Changing a minibinder against a Mycobacteriales DUF3846 protein

The target was a DUF3846 domain-containing protein from Mycobacteriales.

Target sequence, possibly one domain of the protein: MITKTAHVFPQTGTDDTTARPDATSADVGQALRIGVDGSIDTIDLTRAQDGSYGTAICEAIGCRRYTITDVDAQTDMWIDDEGMPDLGDVEMVTATLNPLATLLLAEHREIYQPYFGVALFTGRDGERTTGLDAAHVMRLRTAAEAIASRPAHLEAFRQRVIAAVTRRA

Starting binder sequence: MTEEELIKILEERAKENPDFKEILDIFKEELEENPPDKAAQVYLAFYFLLRDKGLLSEEDKEIMAKFLKEEFGIEV

Predicted complex (target, then binder):
Amino acid sequence: MITKTAHVFPQTGTDDTTARPDATSADVGQALRIGVDGSIDTIDLTRAQDGSYGTAICEAIGCRRYTITDVDAQTDMWIDDEGMPDLGDVEMVTATLNPLATLLLAEHREIYQPYFGVALFTGRDGERTTGLDAAHVMRLRTAAEAIASRPAHLEAFRQRVIAAVTRRA
Amino acid sequence: MTEEELIKILEERAKENPDFKEILDIFKEELEENPPDKAAQVYLAFYFLLRDKGLLSEEDKEIMAKFLKEEFGIEV
């Protein structure tokens, strides 16, 4: 009945279970962070004692609680679950919209909303959160840099989104 | 400096360091997989990945920064 494995979440380590692995390089994974200012950073995430990246992800984003969106079969995007502003608050919408992360996500899947706040990209292996390997970092960073290399297009997209969301409020 | 001359320098570094070699091989594949008008961004991603892993000497940072500036007009 039981899975003898640890699942990525809810981070149980019970009878089949397993002492948490030691804190080695296997416990450190890379992620790509995209700020609302267009900054692009590769960062290291360290798994907590429960085997999860959850605390490191919240720290990297600057949030109390994250939410996850699939990018593709190997990639997740993490964002502040409480980060969507009141859409009638034009100043806050303007300050927190993340157009670079939104456009990067849009290259991989259909999207139905813009995204707000710092975004973090990690790997995924089935249900398990992983770091990005070097090839994956290079692909994502290349795509992000390409979007960032066209600031007029990025700004036009940003303004279009702001107008659309505030009109509907 | 030409792209060919840069690649020769990078290949010498790769002979000395397997982590560098791995990233160089990934870079070569990424450069081939992208259209030529994204080459600057592939080189940028490569530069930052090497730097973030601590694989660039100060000399090599200067070499790559100069190449990026001369070939693509990019300051790093």

All structures and all effects on binding described here were computed, not measured.

1. Binder Val42, which grazed target Thr42's distant namesake Thr142, was changed to Asn, and Leu49, which lay against target Ala134, to Phe. Both sat in helix 3. The variant ranked far worse than its parent, the starting design. Phe49 reached target Gln30, Thr42, Ala134, Val137 and Met138, but binder Glu30 lost target Arg139 and binder Phe46 lost target Met138. Either the ring or the polar Asn may have disturbed the fit.

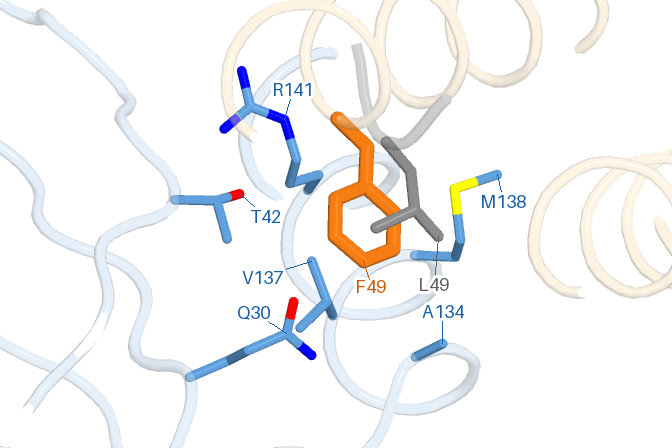
Leu49 to Phe, with the old side chain gray, the new one orange, and target residues including Gln30, Ala134 and Met138 blue. In every panel, a dashed line is a polar contact in that particular model; the text counts only contacts that most of the models share.

2. The binder's loop residue Lys38, which brushed target Ala146, became Gln, and Ala45 in helix 3, which rested on target Arg141 and Thr142, became Ser. Predicted binding was greatly reduced. Ser45 formed a hydrogen bond to target Thr142, as did binder Gln41 to target Ser149, but these perhaps did not repay burying a hydroxyl or removing the loop's positive charge.

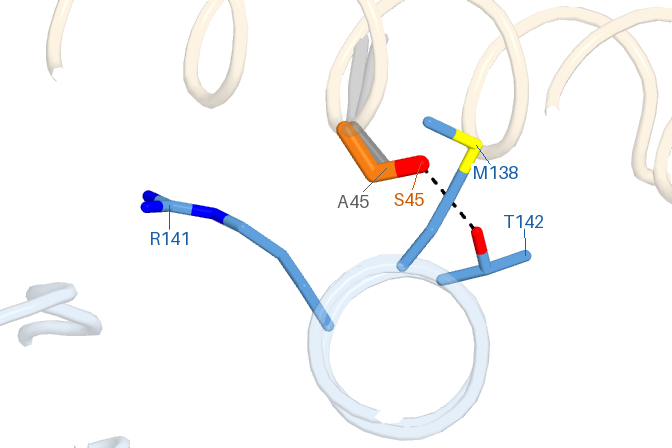
Ala45 to Ser beside target Met138, Arg141 and Thr142.

3. Binder Leu6 in helix 1, with no lasting target contact, was changed to Ile, and Lys38, lightly touching target Ala146, to Arg. The modelled interface improved, and this design became the parent. Arg38 settled against target Ala146 and formed a salt bridge with target Glu107. Since Ile6 stayed off the interface, arginine's longer reach was the likelier cause, though neither change was tested alone.

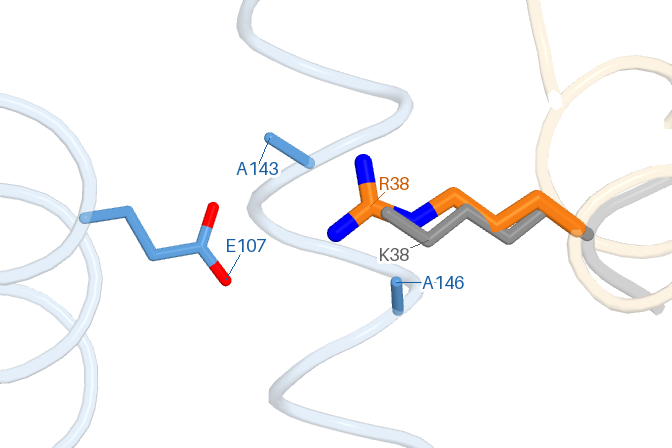
Lys38 to Arg with target Glu107, Ala143 and Ala146.

4. This trial changed binder Glu30 to Trp and Leu49 to Trp. Glu30, in helix 2, had lain against target Met138 and Arg139, and Leu49 against target Ala134 and Met138. The design ranked far worse and could not be placed reliably on the target. Two such bulky rings may have been more than the site could hold.

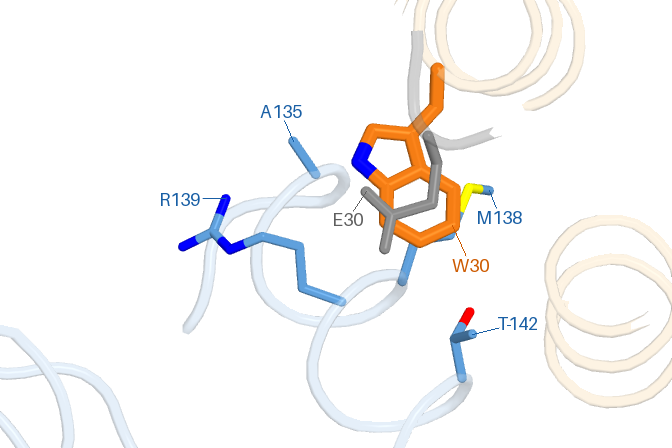
Glu30 to Trp near target Met138, Arg139 and Thr142.

5. In binder helix 3, Ala45 became Asp and Phe48 became Arg. Both had touched target Arg141, and Ala45 also target Thr142. Predicted binding fell sharply, and no dependable binding arrangement emerged. A carboxylate may have been hard to bury in alanine's small space, and Arg48 could have repelled the target arginine.

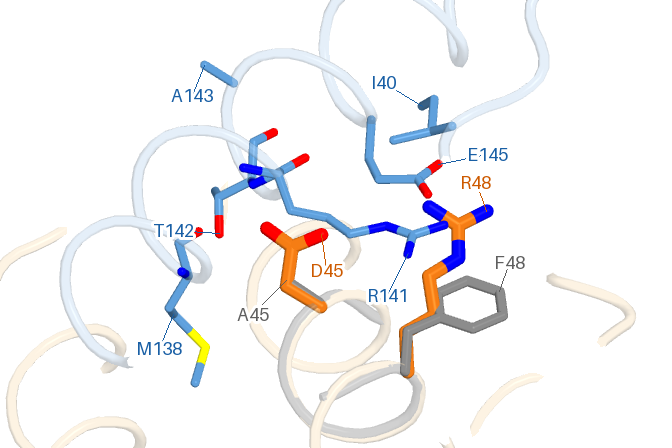
Ala45 to Asp and Phe48 to Arg, laid onto the parent's pose, with target Arg141, Thr142 and Glu145.

6. Binder Arg38, the partner of target Glu107, was changed to Gln, and Gln41 in helix 3, which lay on target Glu145 and Ala146, to Glu. The modelled interaction became much weaker. The binder shifted to another pose, with Glu41 pairing with target Arg160 and touching target Ala163 and Ala164. The added negative character probably suited the original, acidic patch poorly.

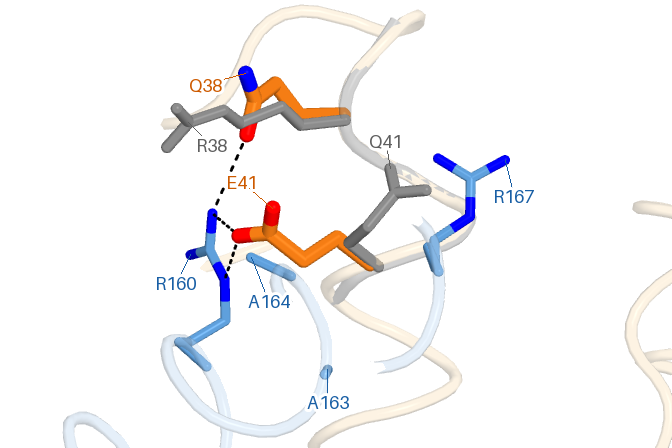
Gln41 to Glu and Arg38 to Gln, with the parent laid onto the new pose, near target Arg160, Ala163 and Ala164.

7. Binder Glu30, resting on target Met138 and Arg139, became Ser, while Arg38, in contact with target Glu107 and Ala146, became Phe. The modelled interface deteriorated badly. Ser30 only skimmed target Met138, and Phe38 only skimmed target Ala146. The lost packing and salt bridge apparently outweighed gains elsewhere, such as binder Ala45 meeting target Met138.

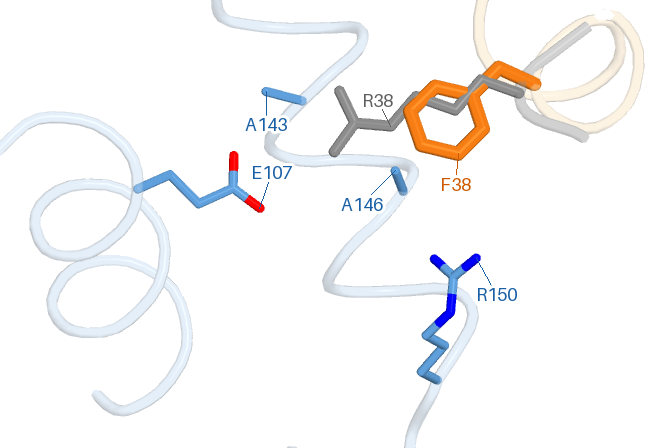
Arg38 to Phe with target Glu107, Ala146 and Arg150.

8. Binder Ile23 in helix 2, at the fringe of target Ala134 and Met138, was changed to Val, and Arg38, paired with target Glu107, to Glu. This ranked far worse than the parent. Val23 had no stable contact, and Glu38 formed a salt bridge with target Arg150 instead. That pairing may have been a poor substitute, or the shorter Val may have cost useful contact.

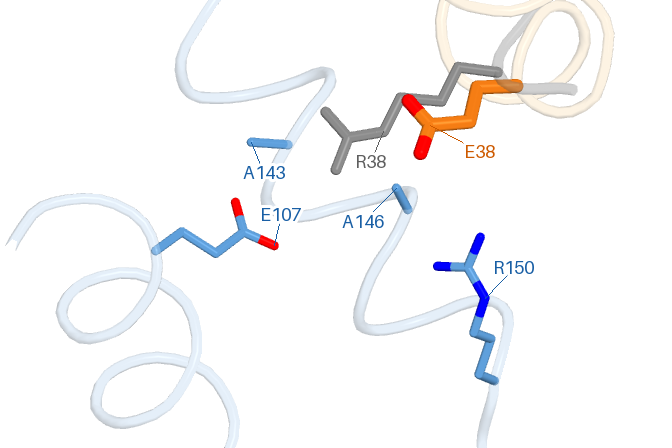
Arg38 to Glu with target Glu107, Ala146 and Arg150.

9. Binder Ile26 in helix 2, which covered target Ala134, Ala135 and Met138, became Thr, and Phe48, which leaned on target Arg141, became Ser. Predicted binding was reduced. Ser48 still met the arginine, but Thr26 lost target Ala134, the Arg38 salt bridge disappeared, and binder Asp52 came close to the like-charged target Asp41. A smaller, polar residue probably covered the nonpolar patch less well.

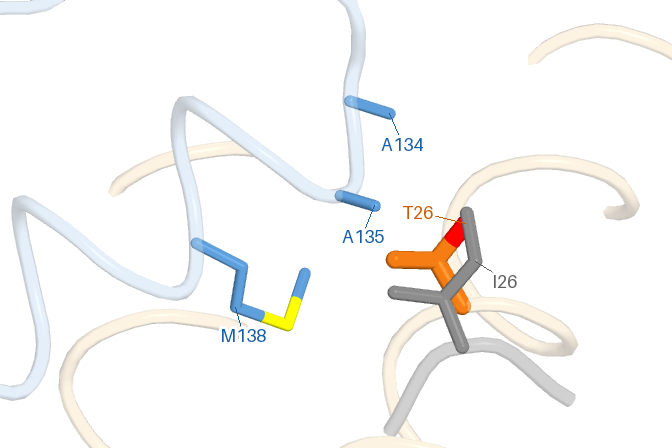
Ile26 to Thr beside target Ala134, Ala135 and Met138.

10. The binder changes were Ile23 to Val and Gln41 to Arg. Ile23 had brushed target Ala134 and Met138, and Gln41 had rested on target Glu145 and Ala146. The modelled interaction weakened greatly. Arg41 kept those neighbours and added target Ser149, yet made no salt bridge. The loss of contact at Val23 and of binder Arg38's pairing with target Glu107 may have contributed.

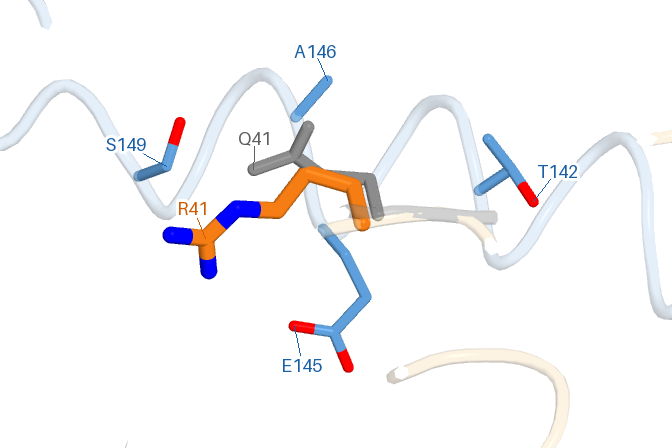
Gln41 to Arg with target Glu145, Ala146 and Ser149.

11. Binder Ile26, seated on target Ala134, Ala135 and Met138, was changed to Glu, and Asp52 in helix 3, hydrogen-bonded to target Thr42, to Lys. The variant ranked far worse, and its position on the target was uncertain. Placing a charge on the nonpolar patch was a plausible cause, as was reversing the charge at position 52.

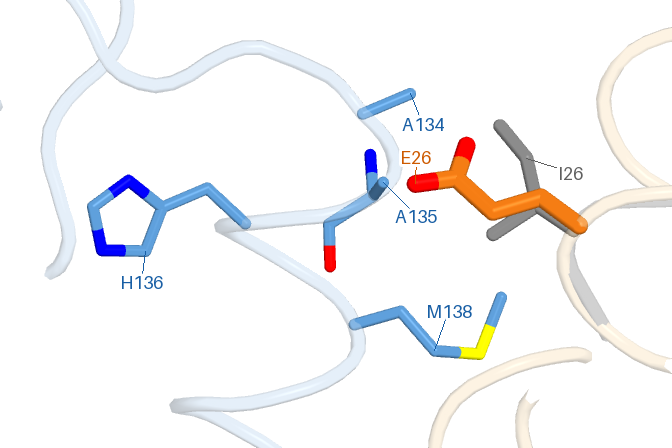
Ile26 to Glu, laid onto the parent's pose, with target Ala134, Ala135 and Met138.

12. The binder's loop residue Asn34, which grazed target Thr142, became Thr, and Leu44 in helix 3, which lay against target Glu145, became Lys. The modelled interface deteriorated. Thr34 made no lasting contact, while Lys44 stayed against the glutamate and formed a salt bridge with it. Such pairs must compete with water, which might explain why this one brought no net gain.

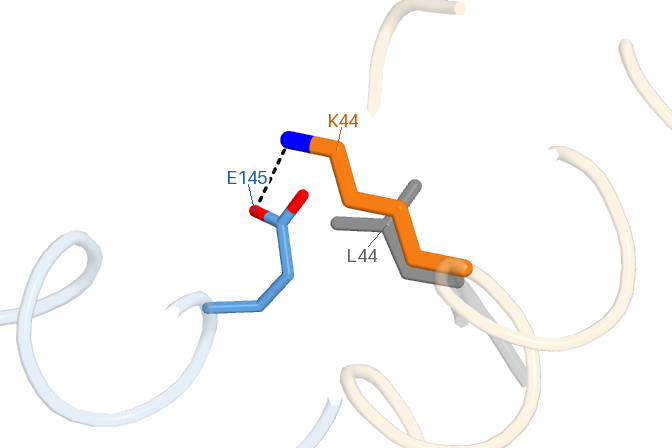
Leu44 to Lys beside target Glu145.

13. Binder Asn34 was changed to Tyr and Val42 to Thr. Both had lightly touched target Thr142, and Val42 also target Met138. Predicted binding was much reduced, with no trustworthy placement of the binder. The faint original contacts did not explain so large an effect.

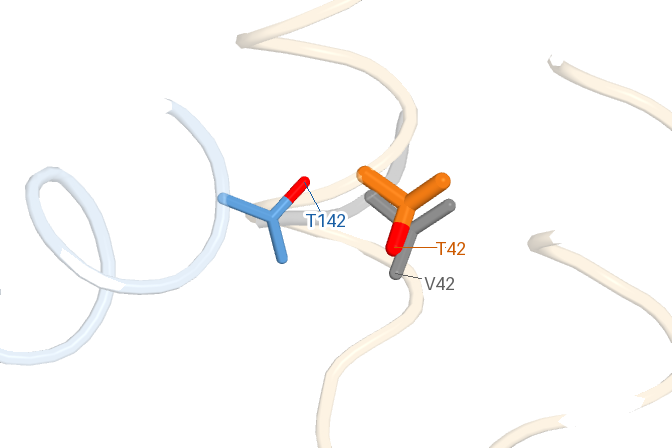
Val42 to Thr beside target Thr142.

14. Binder Asn34, just reaching target Thr142, became His, and Lys53 in helix 3, just reaching target Gln30 and Ala134, became Ile. The result ranked far worse. His34 sat more fully against the threonine and Ile53 skimmed the glutamine, but binder Arg38 lost its hold on target Glu107 and Ala146. Disturbing the loop may have cost more than the new packing returned.

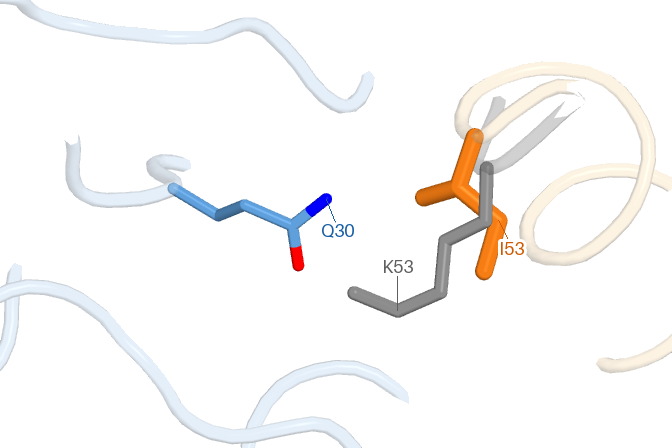
Lys53 to Ile near target Gln30, with the parent laid onto the new pose.

15. Binder Phe48, which leaned on target Arg141, was changed to Gly, and Leu49, which touched target Ala134 and Met138, to Tyr. The modelled interaction got stronger, and this design, still carrying Ile6 and Arg38, became the parent. Tyr49 spread across target Gln30, Thr42, Ala134, Val137 and Met138 and hydrogen-bonded to Gln30. Gly48 hardly met target Arg141, which now hydrogen-bonded to the backbone of binder Ala45. Binder Glu30 gained a hydrogen bond to target Thr142, although the Arg38 salt bridge and a hydrogen bond from binder Asp52 to target Thr42 were lost. Phe49 had reached the same residues in trial 1, so the difference may have come from the tyrosine hydroxyl, the room left by Gly48, or keeping Val42.

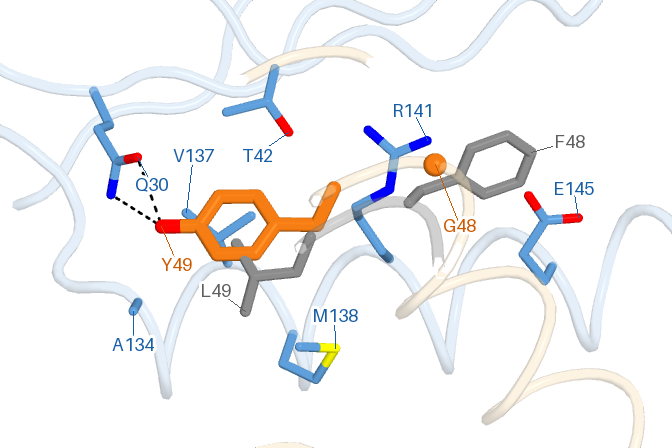
Leu49 to Tyr and Phe48 to Gly with target Gln30, Thr42, Met138 and Arg141.

16. Binder Ile26, on target Ala134, Ala135 and Met138, became Asn, and Tyr49, whose contacts included target Gln30, Val137 and Met138, became Met. Predicted binding dropped steeply, and the binder had no reliable position. Both changes probably thinned the cover over the nonpolar patch, and Met lacked the hydroxyl that had bonded to the target glutamine.

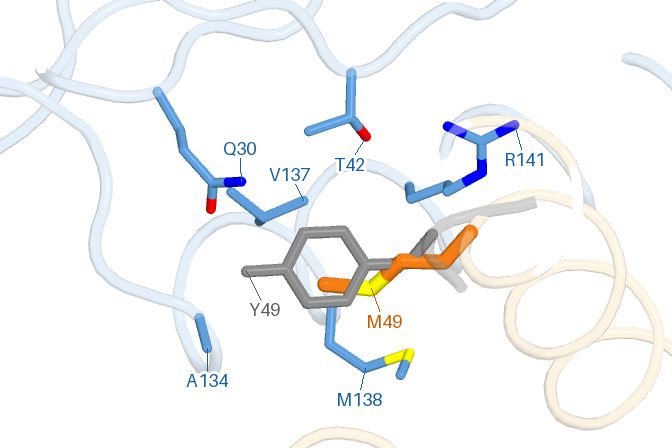
Tyr49 to Met with target Gln30, Ala134, Val137 and Met138.

17. The binder changes were Asp52 to Glu and Lys53 to Gln. Asp52 had touched target Asp41, bonded to the backbone of target Thr42 and paired with target Arg141, while Lys53 had hydrogen-bonded to target Gln30 and paired with target Asp44. The variant ranked worse. Glu52 kept its contacts and added a hydrogen bond to target Thr42, and Gln53 held only the bond to target Gln30. Losing the lysine's salt bridge was a likely cost.

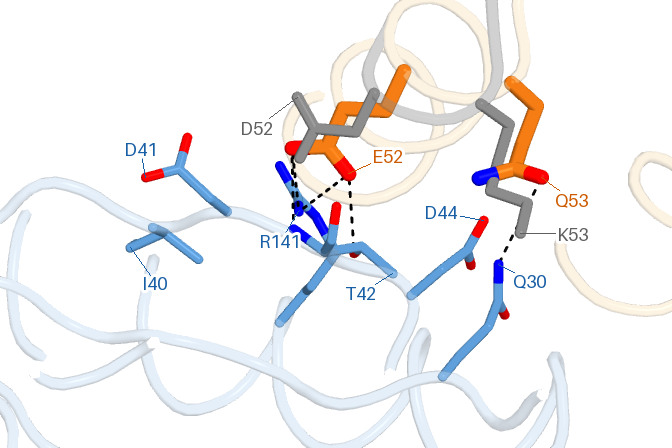
Asp52 to Glu and Lys53 to Gln with target Gln30, Asp41, Thr42, Asp44 and Arg141.

18. Binder Phe46 in helix 3, resting on target Met138, was changed to Leu, and Tyr49, spanning the surface from target Gln30 to Met138, to Arg. The modelled interface deteriorated severely. Leu46 scarcely reached the methionine, and Arg49 kept target Thr42, Val137 and Met138 but lost Gln30 and Ala134. Hydrogen bonds from binder Ala45 and Lys53 also vanished. The aromatic rings probably filled this largely uncharged surface better.

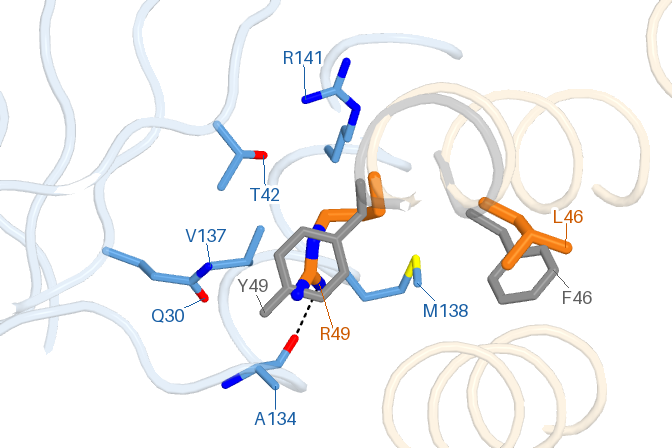
Tyr49 to Arg and Phe46 to Leu with target Gln30, Thr42, Val137 and Met138.

The best design came from trial 15 and combined Leu6 to Ile, Lys38 to Arg, Phe48 to Gly and Leu49 to Tyr. It ranked far better than the start, and its interface was predicted with confidence.

Final binder sequence: MTEEEIIKILEERAKENPDFKEILDIFKEELEENPPDRAAQVYLAFYGYLRDKGLLSEEDKEIMAKFLKEEFGIEV

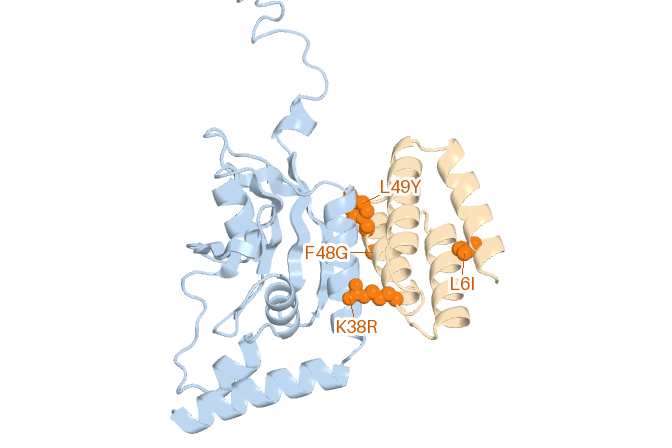
The final complex, with the target pale blue, the binder pale orange and the side chains that differ from the start as orange spheres.

The predictions favored nonpolar cover around target Ala134 and Met138, supplied by binder Ile26, Phe46 and Tyr49, with the tyrosine also bonding to target Gln30. Small binder residues, Ala45 and Gly48, suited the space by target Arg141. Further along the target helix, binder Glu30 met target Arg139 and Thr142, while binder Arg38, Gln41 and Leu44 covered the region of target Glu145 and Ala146. Arg was the favored residue at 38, although its salt bridge did not survive into the final design. At the polar edge, an acidic binder Asp52 paired with target Arg141 and a basic binder Lys53 with target Asp44.

The predictions disfavored designs with polar residues at binder positions 26, 42 or 45, charges at 41 or 44, replacements for Glu30, Asn34 or Lys53, or Phe, Trp, Met or Arg at 49. Because the changes came in pairs, each of these single-position preferences is an inference. A new hydrogen bond or salt bridge was often not enough to improve predicted binding, especially when existing contacts were lost alongside it.